The target is a GIY-YIG nuclease family protein from Hyphomicrobiales; the sequence shown may be one domain of it. Enzymes of this family are best known for cutting DNA.

Target sequence: MDWSEFTAVADMKVTGDGNGIHVSITDVVSAQLTETVYVWLDGSGNALRIGTSKPKVSKRLLQYNRYINKALAGLGGGTPLWEANAWLDLVREQTLTAVVHQPPEIATVAGMVRPHLDIERLLIQQLNPRLNRSRR

The site lies mostly on target helices, which supply V29, A31, Q32, S58, K59, L62, Q63, N65, R66, N69 and K70. Strand residue I25 and loop residues V28, K56 and L75 complete it. Two features stand out: greasy patches (I25, V28, V29, L62, L75) and a scatter of positive charge (K56, K59, R66, K70).

The binder is a 70-residue miniprotein.

Starting binder sequence: HLSPSERARRARIRELKDDVSLDLSLFEVDLRALEVAGAKIGPVERERARTVADAGRDLIRAVRALLAVL

The two are predicted to dock like this:
Amino acid sequence: MDWSEFTAVADMKVTGDGNGIHVSITDVVSAQLTETVYVWLDGSGNALRIGTSKPKVSKRLLQYNRYINKALAGLGGGTPLWEANAWLDLVREQTLTAVVHQPPEIATVAGMVRPHLDIERLLIQQLNPRLNRSRR
Amino acid sequence: HLSPSERARRARIRELKDDVSLDLSLFEVDLRALEVAGAKIGPVERERARTVADAGRDLIRAVRALLAVL
């Protein structure tokens, strides 16, 4: 997959004690982008997870700290434990990189729109990322 | 051997600490972005942005210290 239209914006690393994950913003300018598609990449550039964000992408990416670590600690949340463990296993082996793309607006009969949701859907269909489909 | 009301209170404090911690992290990113933006405009704007960002980081540090004792 050619990621040239995407920009690196964050990384995910294992915590110092080895039992959690930590997301950090690496590009604060790209982190302000809204109506975006983001992709978590492994160290080889393979897509692990594709998602979207209507608000600033930093808000979405930093929420990974909260929900994954909460699930790993047995405190519930929206992330199932098997998914949280998959993220933890990955970051124990390598640093993961989030890349972001804000599509240009396009004209429609209903006005201008950024097609970030459609791009997400098409990329998931094309790439079938491990953490978008792992419950299948 | 905590009572149900004490367990509920501790859970609410944990949720508040989590919410505030996320907001502090977002604020820190915004302060870094402000510094980048100020530096692109000129030396006066760079200095103003740095002053605000430094004050913001001091506030973040103080709030994190408060959270650590709750």

Its first helix makes all the listed contacts. At one end, R14 packs against the target's L75, E15 forms salt bridges with R66 and K70, and D19 forms another with R66. In the middle, L22 and L26 cover L62, with L26 also touching S58 and K59. Further along, V29 sits on I25 and V28, D30 pairs with K56, R32 hydrogen-bonds to the backbone of I25 and packs on V28, A33 meets V28 and Q32, and V36 meets V29.

Every structure and every effect on binding described here is computed, not measured at the bench. Each design is compared with the working design, the best one so far, which at first is the starting binder.

### Design 1: E15V and R32M

The first design swaps two charged binder residues for greasy ones, E15V and R32M. It ranks far lower in the calculation, and the working design stays as it was. Before the swaps, E15 pairs with the target's R66 and K70, while R32 bonds to the backbone of I25 and packs on V28. The model cannot place the new version reliably, so its contacts can't be read. Losing polar partners at both positions may contribute, but the two effects can't be separated.

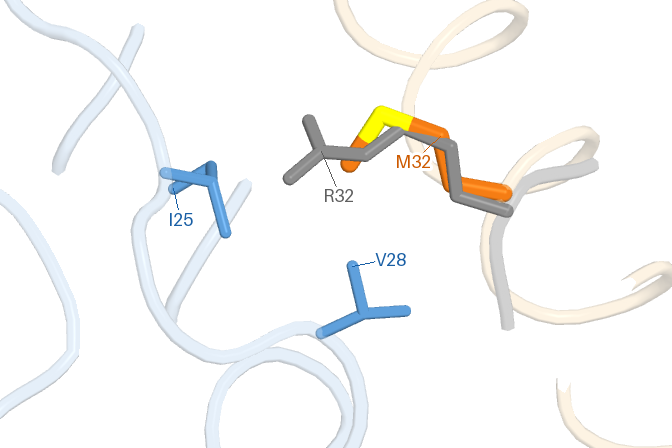
Close-up of R32M near the target's I25 and V28, with the old side chain gray, the new one orange and the target's residues blue. Dashes in these pictures mark polar contacts in a single prediction; only those that persist from model to model count as bonds in the text.

### Design 2: E15I, D18Y and V29T

Three swaps come together here: E15I, D18Y and V29T. The calculation sees almost no change, so the working design is kept. I15 gives up the salt bridges but packs on the target's K70 and L75. D18 has only a marginal contact with R66, whereas Y18 lies against N69, K70 and L75. T29 keeps I25 but loses V28. Perhaps the new packing offsets the lost charge pairs; the combination can't show which swap matters.

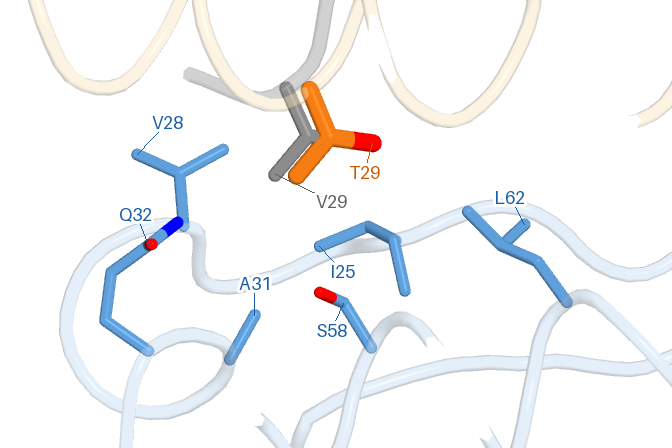
Close-up of V29T, with the target's I25, V28, A31, Q32, S58 and L62.

### Design 3: D18W and D30G

This design pairs D18W with D30G. It ranks higher, and both swaps carry forward into a new working design. W18 spreads over the target's R66, N69, K70 and L75, where D18 had little contact. G30 has no side chain to pair with K56, so that salt bridge disappears, and a few neighboring contacts thin out. A plausible reading is that the broad aromatic surface at 18 outweighs the loss at 30.

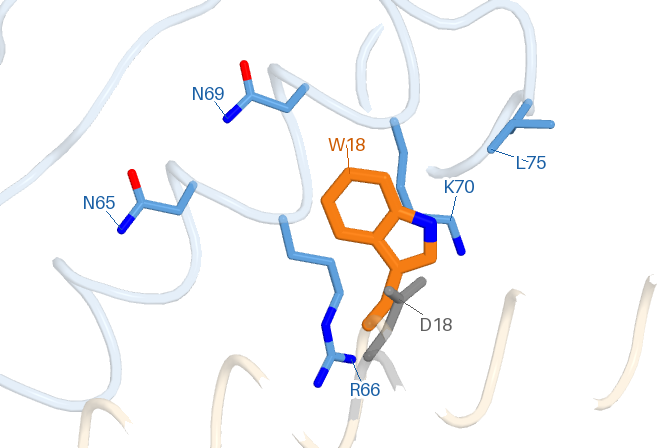
Close-up of D18W beside the target's N65, R66, N69, K70 and L75.

### Design 4: V29S

Only one residue changes, V29S. The swap is expected to hurt badly, and the working design is unchanged. V29 packs on the target's I25; with S29 the model gives no dependable arrangement to inspect. Serine is smaller and more polar than valine, which probably suits a greasy neighbor poorly.

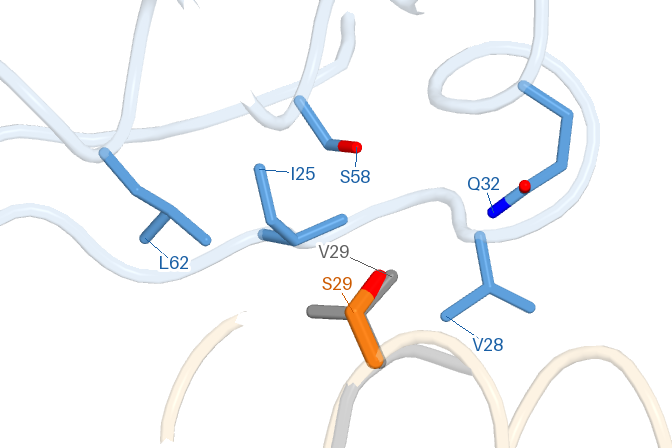
V29S laid onto the earlier design's pose, with the target's I25, V28, Q32, S58 and L62.

### Design 5: L22E, S25Q and G42P

The swaps are L22E, S25Q and G42P. Together they are disfavored by the calculation, and none is kept. L22 packs on the target's L62 and Q63, but E22 here makes only slight contact with Q63 and R66. Q25 still packs on L62 and adds hydrogen bonds to N65 and to the backbone of V23. Position 42, in a binder loop, has no steady target contact either way. The new hydrogen bonds evidently don't make up for whatever is lost, though the contacts don't identify the cause.

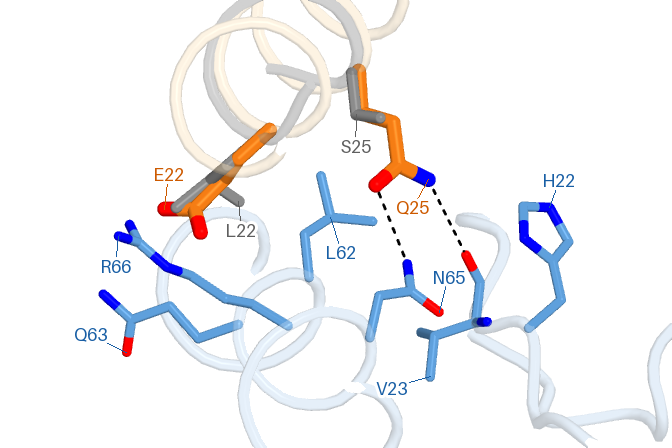
Close-up of L22E and S25Q, with the target's H22, V23, L62, Q63, N65 and R66.

### Design 6: D19Y, L22E and G30D

L22E returns in new company, alongside D19Y and G30D. This design is favored by the calculation, and all three swaps join the working design. Y19 replaces a salt bridge to the target's R66 with a hydrogen bond and packing on the same residue. E22 now forms its own salt bridge with R66 and packs on Q63. D30 is back in its salt bridge with K56, and L26 and V29 regain contacts nearby. Acids facing positive residues are a likely part of the gain, but its shares can't be divided.

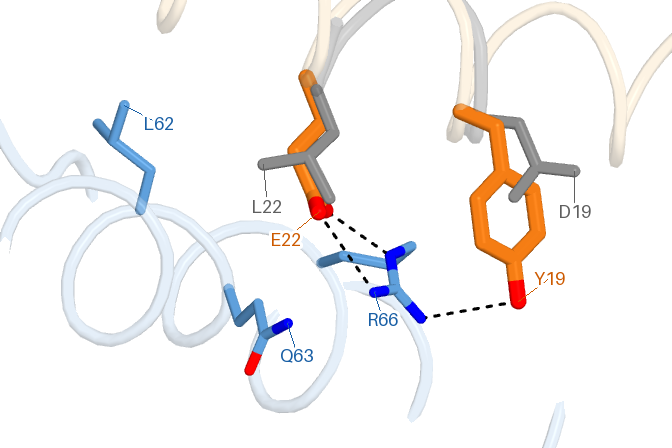
Close-up of D19Y and L22E around the target's L62, Q63 and R66.

### Design 7: E22G, D30P and V36I

The next set is E22G, D30P and V36I. It ranks far lower, leaving the working design in place. E22 and D30 hold salt bridges with the target's R66 and K56, and V36 packs on V29. None of the replacements can be placed with confidence. Glycine and proline cannot carry those charges, and both tend to disturb helices, so either might be to blame.

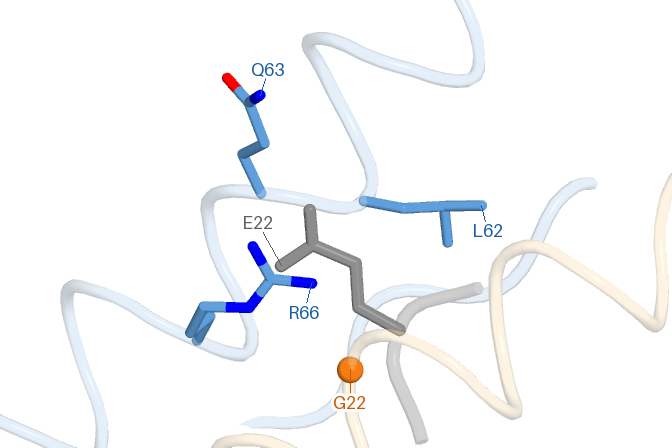
Close-up of E22G, with the target's L62, Q63 and R66.

### Design 8: Y19R

Here Y19R stands alone. It ranks about level with the working design, which is retained. Y19 bonds to and packs on the target's R66; R19 instead brings a second positive charge near it. That ought to be unfavorable, yet no clear predicted penalty follows. E22 gains packing on R66 while S25 and L26 each lose a contact, and these shifts don't settle why the result is so even.

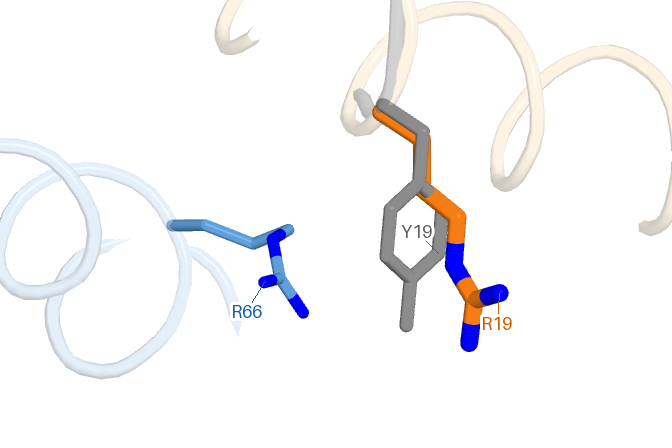
Close-up of Y19R next to the target's R66.

### Design 9: Y19N, L26R and R32Q

Three binder positions change: Y19N, L26R and R32Q. The set is expected to hurt, and the working design stands. N19 hardly reaches the target's R66. R26 keeps K59 and L62 but sets its positive charge near that of K59, and loses K56 and S58. Q32 still packs on V28 without the bond to I25's backbone. Like charges meeting at K59 may be one cost among several.

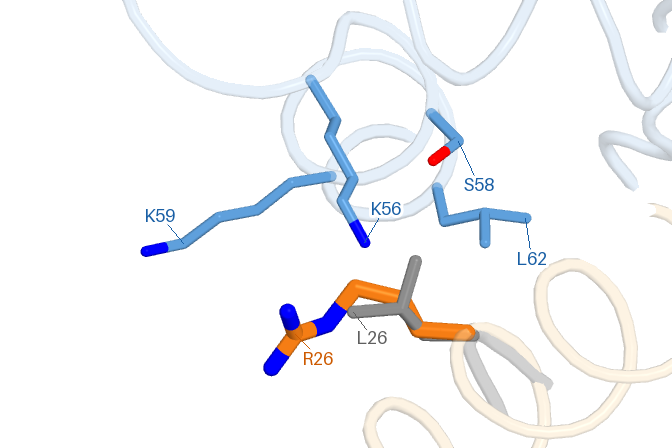
Close-up of L26R, with the target's K56, S58, K59 and L62.

### Design 10: E22Q and L26S

This design combines E22Q with L26S. The calculation disfavors it strongly, and neither swap is kept. Q22 still packs on the target's Q63 but has no charge to pair with R66. S26 leaves only faint contact with K56, K59 and L62, where L26 packed firmly. Lost charge and lost greasy surface are both reasonable suspects.

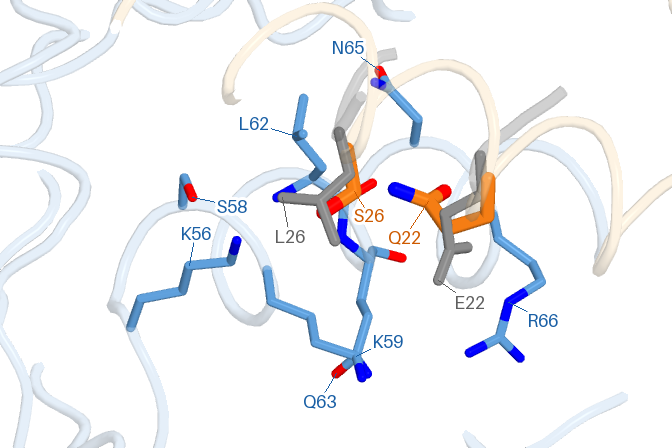
Close-up of E22Q and L26S, with the target's K56, S58, K59, L62, Q63, N65 and R66.

### Design 11: L26V

A single, modest swap follows: L26V. It ranks higher, and V26 enters the working design. L26 packs on the target's K56, S58, K59 and L62, while the smaller V26 keeps only L62. Fewer contacts would not suggest a gain, so the contacts leave this result unexplained. Valine does at least remain greasy against L62.

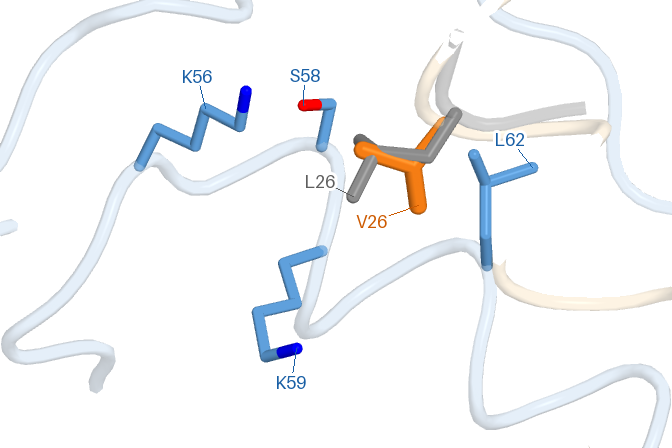
Close-up of L26V over the target's K56, S58, K59 and L62.

### Design 12: E22S

E22S is tested by itself. It ranks far lower, so E22 stays. The glutamate's salt bridge with the target's R66 and its packing on Q63 shrink to marginal contact, and Y19 also loses its hydrogen bond to R66. With no other swap involved, the large predicted loss belongs to this one, probably because serine is short and uncharged.

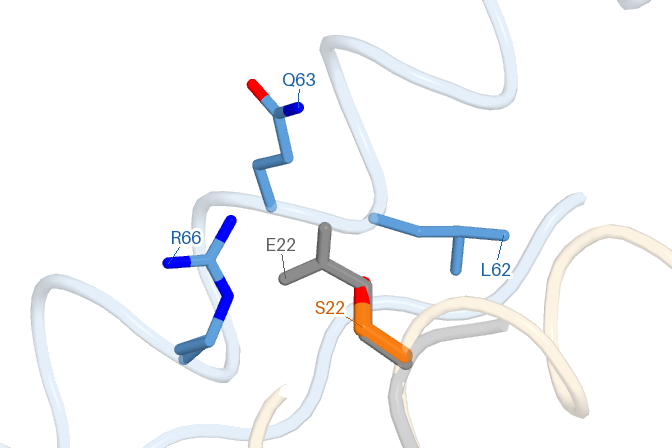
Close-up of E22S, with the target's L62, Q63 and R66.

### Design 13: R14Q and V26R

The pair is R14Q and V26R. It is disfavored by the calculation, and the working design is untouched. Position 14 makes only slight contact with the target's L75 before and after. R26 packs on K59 and L62, but again places positive charge beside K59, which likely counts against it.

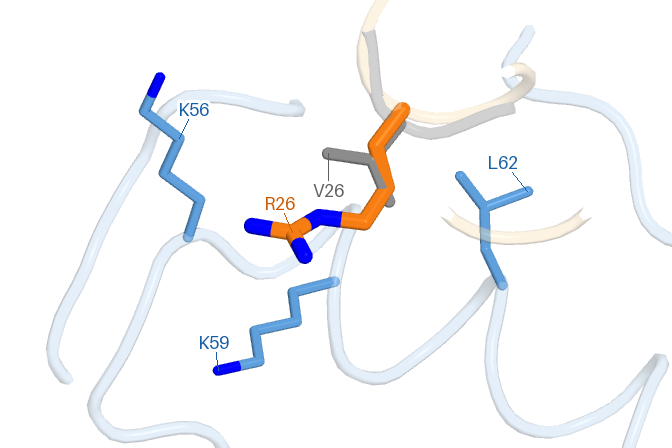
Close-up of V26R, with the target's K56, K59 and L62.

### Design 14: Y19R, E22P and D23K

Y19R reappears, now with E22P and D23K. The trio is expected to hurt severely, and nothing carries forward. Y19 and E22 both engage the target's R66, while D23 has no steady contact. The model offers no trustworthy position for the replacements. Since Y19R alone made little difference, suspicion falls on the other two, perhaps on proline within a helix.

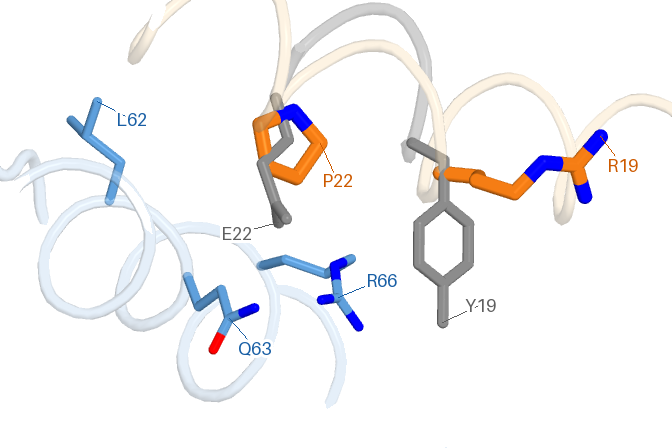
Y19R and E22P laid onto the earlier design's pose, with the target's L62, Q63 and R66.

### Design 15: E15Q and Y19N

Two polar swaps, E15Q and Y19N, are made together. The result ranks lower, and the working design remains. Q15 trades a salt bridge with the target's K70 for a hydrogen bond, and N19 nearly loses touch with R66. Weaker charge pairing and a missing aromatic ring could each contribute.

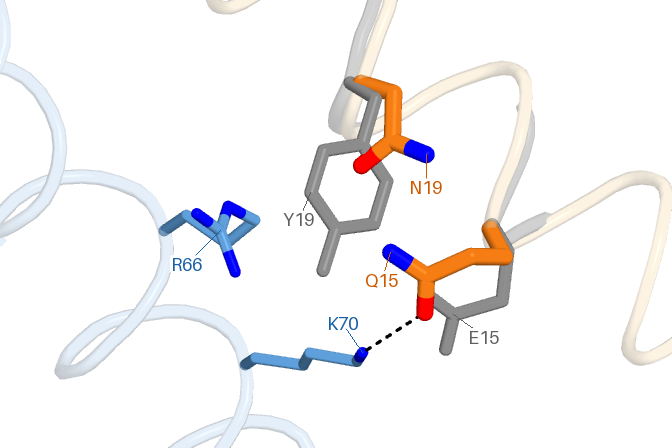
Close-up of E15Q and Y19N, with the target's R66 and K70.

### Design 16: V29I and D30A

Next come V29I and D30A. They are disfavored together, so V29 and D30 stay. I29 keeps the same partners, the target's I25 and V28. A30 loses both the salt bridge with K56 and a hydrogen bond to Q32, and R32 drops its bond to I25's backbone. D23 gains a salt bridge with K59, apparently without full compensation. Lost polar contacts are the likelier explanation.

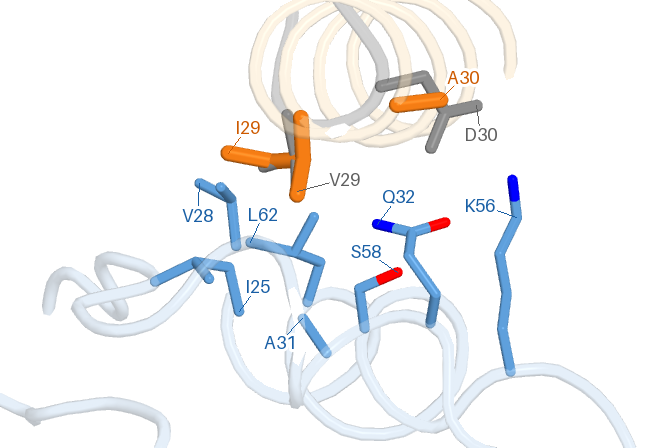
Close-up of V29I and D30A, with the target's I25, V28, A31, Q32, K56, S58 and L62.

### Design 17: E22Y and A33L

Two larger side chains arrive with E22Y and A33L. The design ranks lower and is set aside. Y22 packs on the target's L62 and Q63 and bonds to K59's backbone, but gives up the salt bridge with R66. L33 adds V29 to its existing contacts with V28 and Q32. Extra surface apparently doesn't replace what is lost, which includes Y19's hydrogen bond to R66.

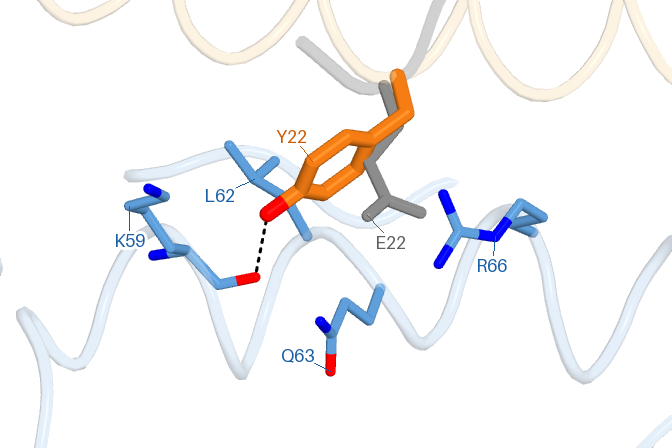
Close-up of E22Y, with the target's K59, L62, Q63 and R66.

### Design 18: R14A

R14A is a lone swap near the start of the contact region. The calculation finds it essentially neutral, and R14 is kept. R14 only grazes the target's L75, and A14 doesn't reach it steadily. Little contact was there to lose, which fits the flat result.

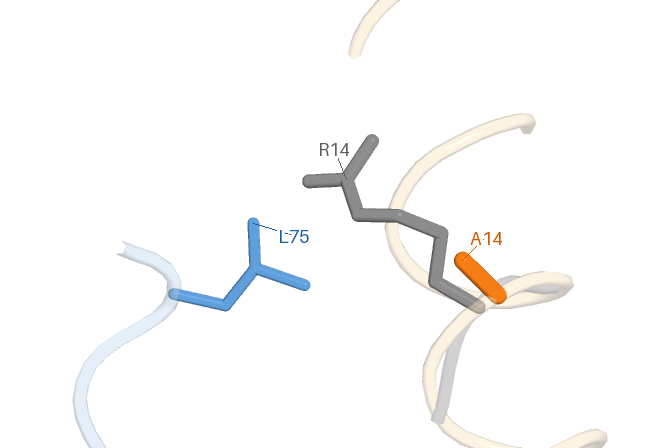
Close-up of R14A near the target's L75.

### Design 19: W18Y, Y19N and D23E

The last set is W18Y, Y19N and D23E. It ranks lower, and the working design holds. Y18 keeps the target's R66, N69 and K70 and adds L75. N19 retains a hydrogen bond to R66 but not the packing, and position 23 stays without steady contact. The smaller aromatic surface across 18 and 19 may matter, though the swaps aren't separated.

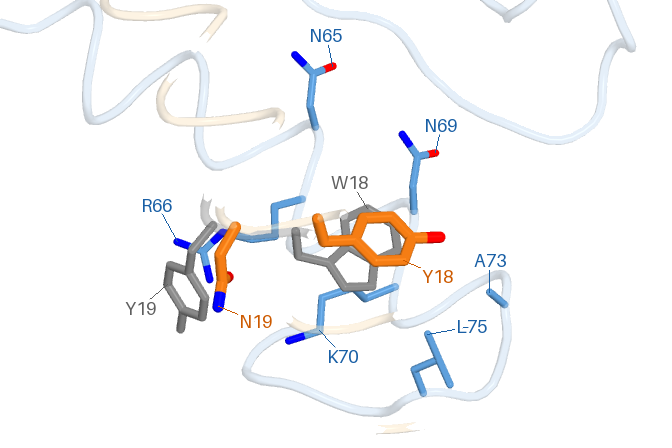
Close-up of W18Y and Y19N, with the target's N65, R66, N69, K70, A73 and L75.

### The final design and its lessons

The best design overall is the one formed by L26V, which carries W18, Y19, E22 and V26 on the starting framework. It ranks far higher than the starting binder, and the model is confident of its interface.

Final binder sequence: HLSPSERARRARIRELKWYVSEDLSVFEVDLRALEVAGAKIGPVERERARTVADAGRDLIRAVRALLAVL

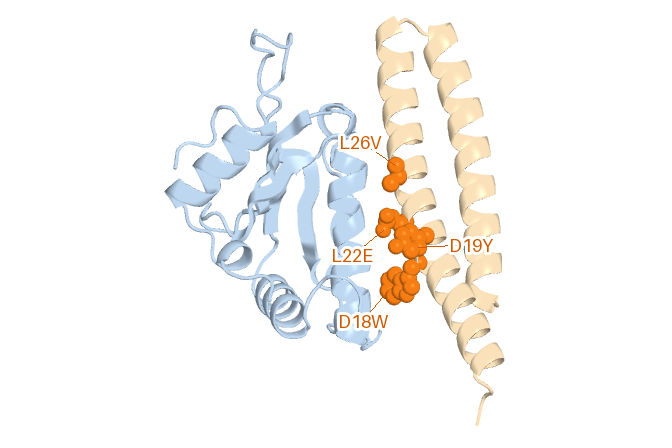
The whole final complex, with the target pale blue, the binder pale orange and the side chains that differ from the start shown as orange spheres.

The predictions favor a binder helix that matches this site's two characters, positive and greasy. The clearest charged position is 22, where glutamate faces the target's R66 and Q63. Serine alone there is strongly disfavored, and glycine, glutamine, proline and tyrosine all appear in lower-ranked sets. Even glutamate needs the right surroundings, since its first appearance ranked lower. An acid at 30, facing K56, also looks useful, though it was never tested alone and its loss was once outweighed. At 15, glutamate facing K70 is a sensible default, with less certain evidence.

For the greasy patches, position 29 wants valine against I25 and V28; serine alone is strongly disfavored, while threonine passed without clear harm in a mixed set. Position 26 favors valine over leucine above L62. Arginine and serine there came only in lower-ranked combinations, so positive charge beside K59 is best avoided, with some doubt.

Near R66, N69 and K70, the predictions lean toward tryptophan at 18. Tyrosine at 19 suits R66, but arginine ranks about level, and asparagine appears only in lower-ranked sets. R32, which reaches the backbone of I25, is worth keeping, although its replacements were never isolated. Position 14 seems free to vary, as alanine costs almost nothing there. Above all, a longer list of contacts isn't a reliable guide: L26V makes fewer and still ranks higher.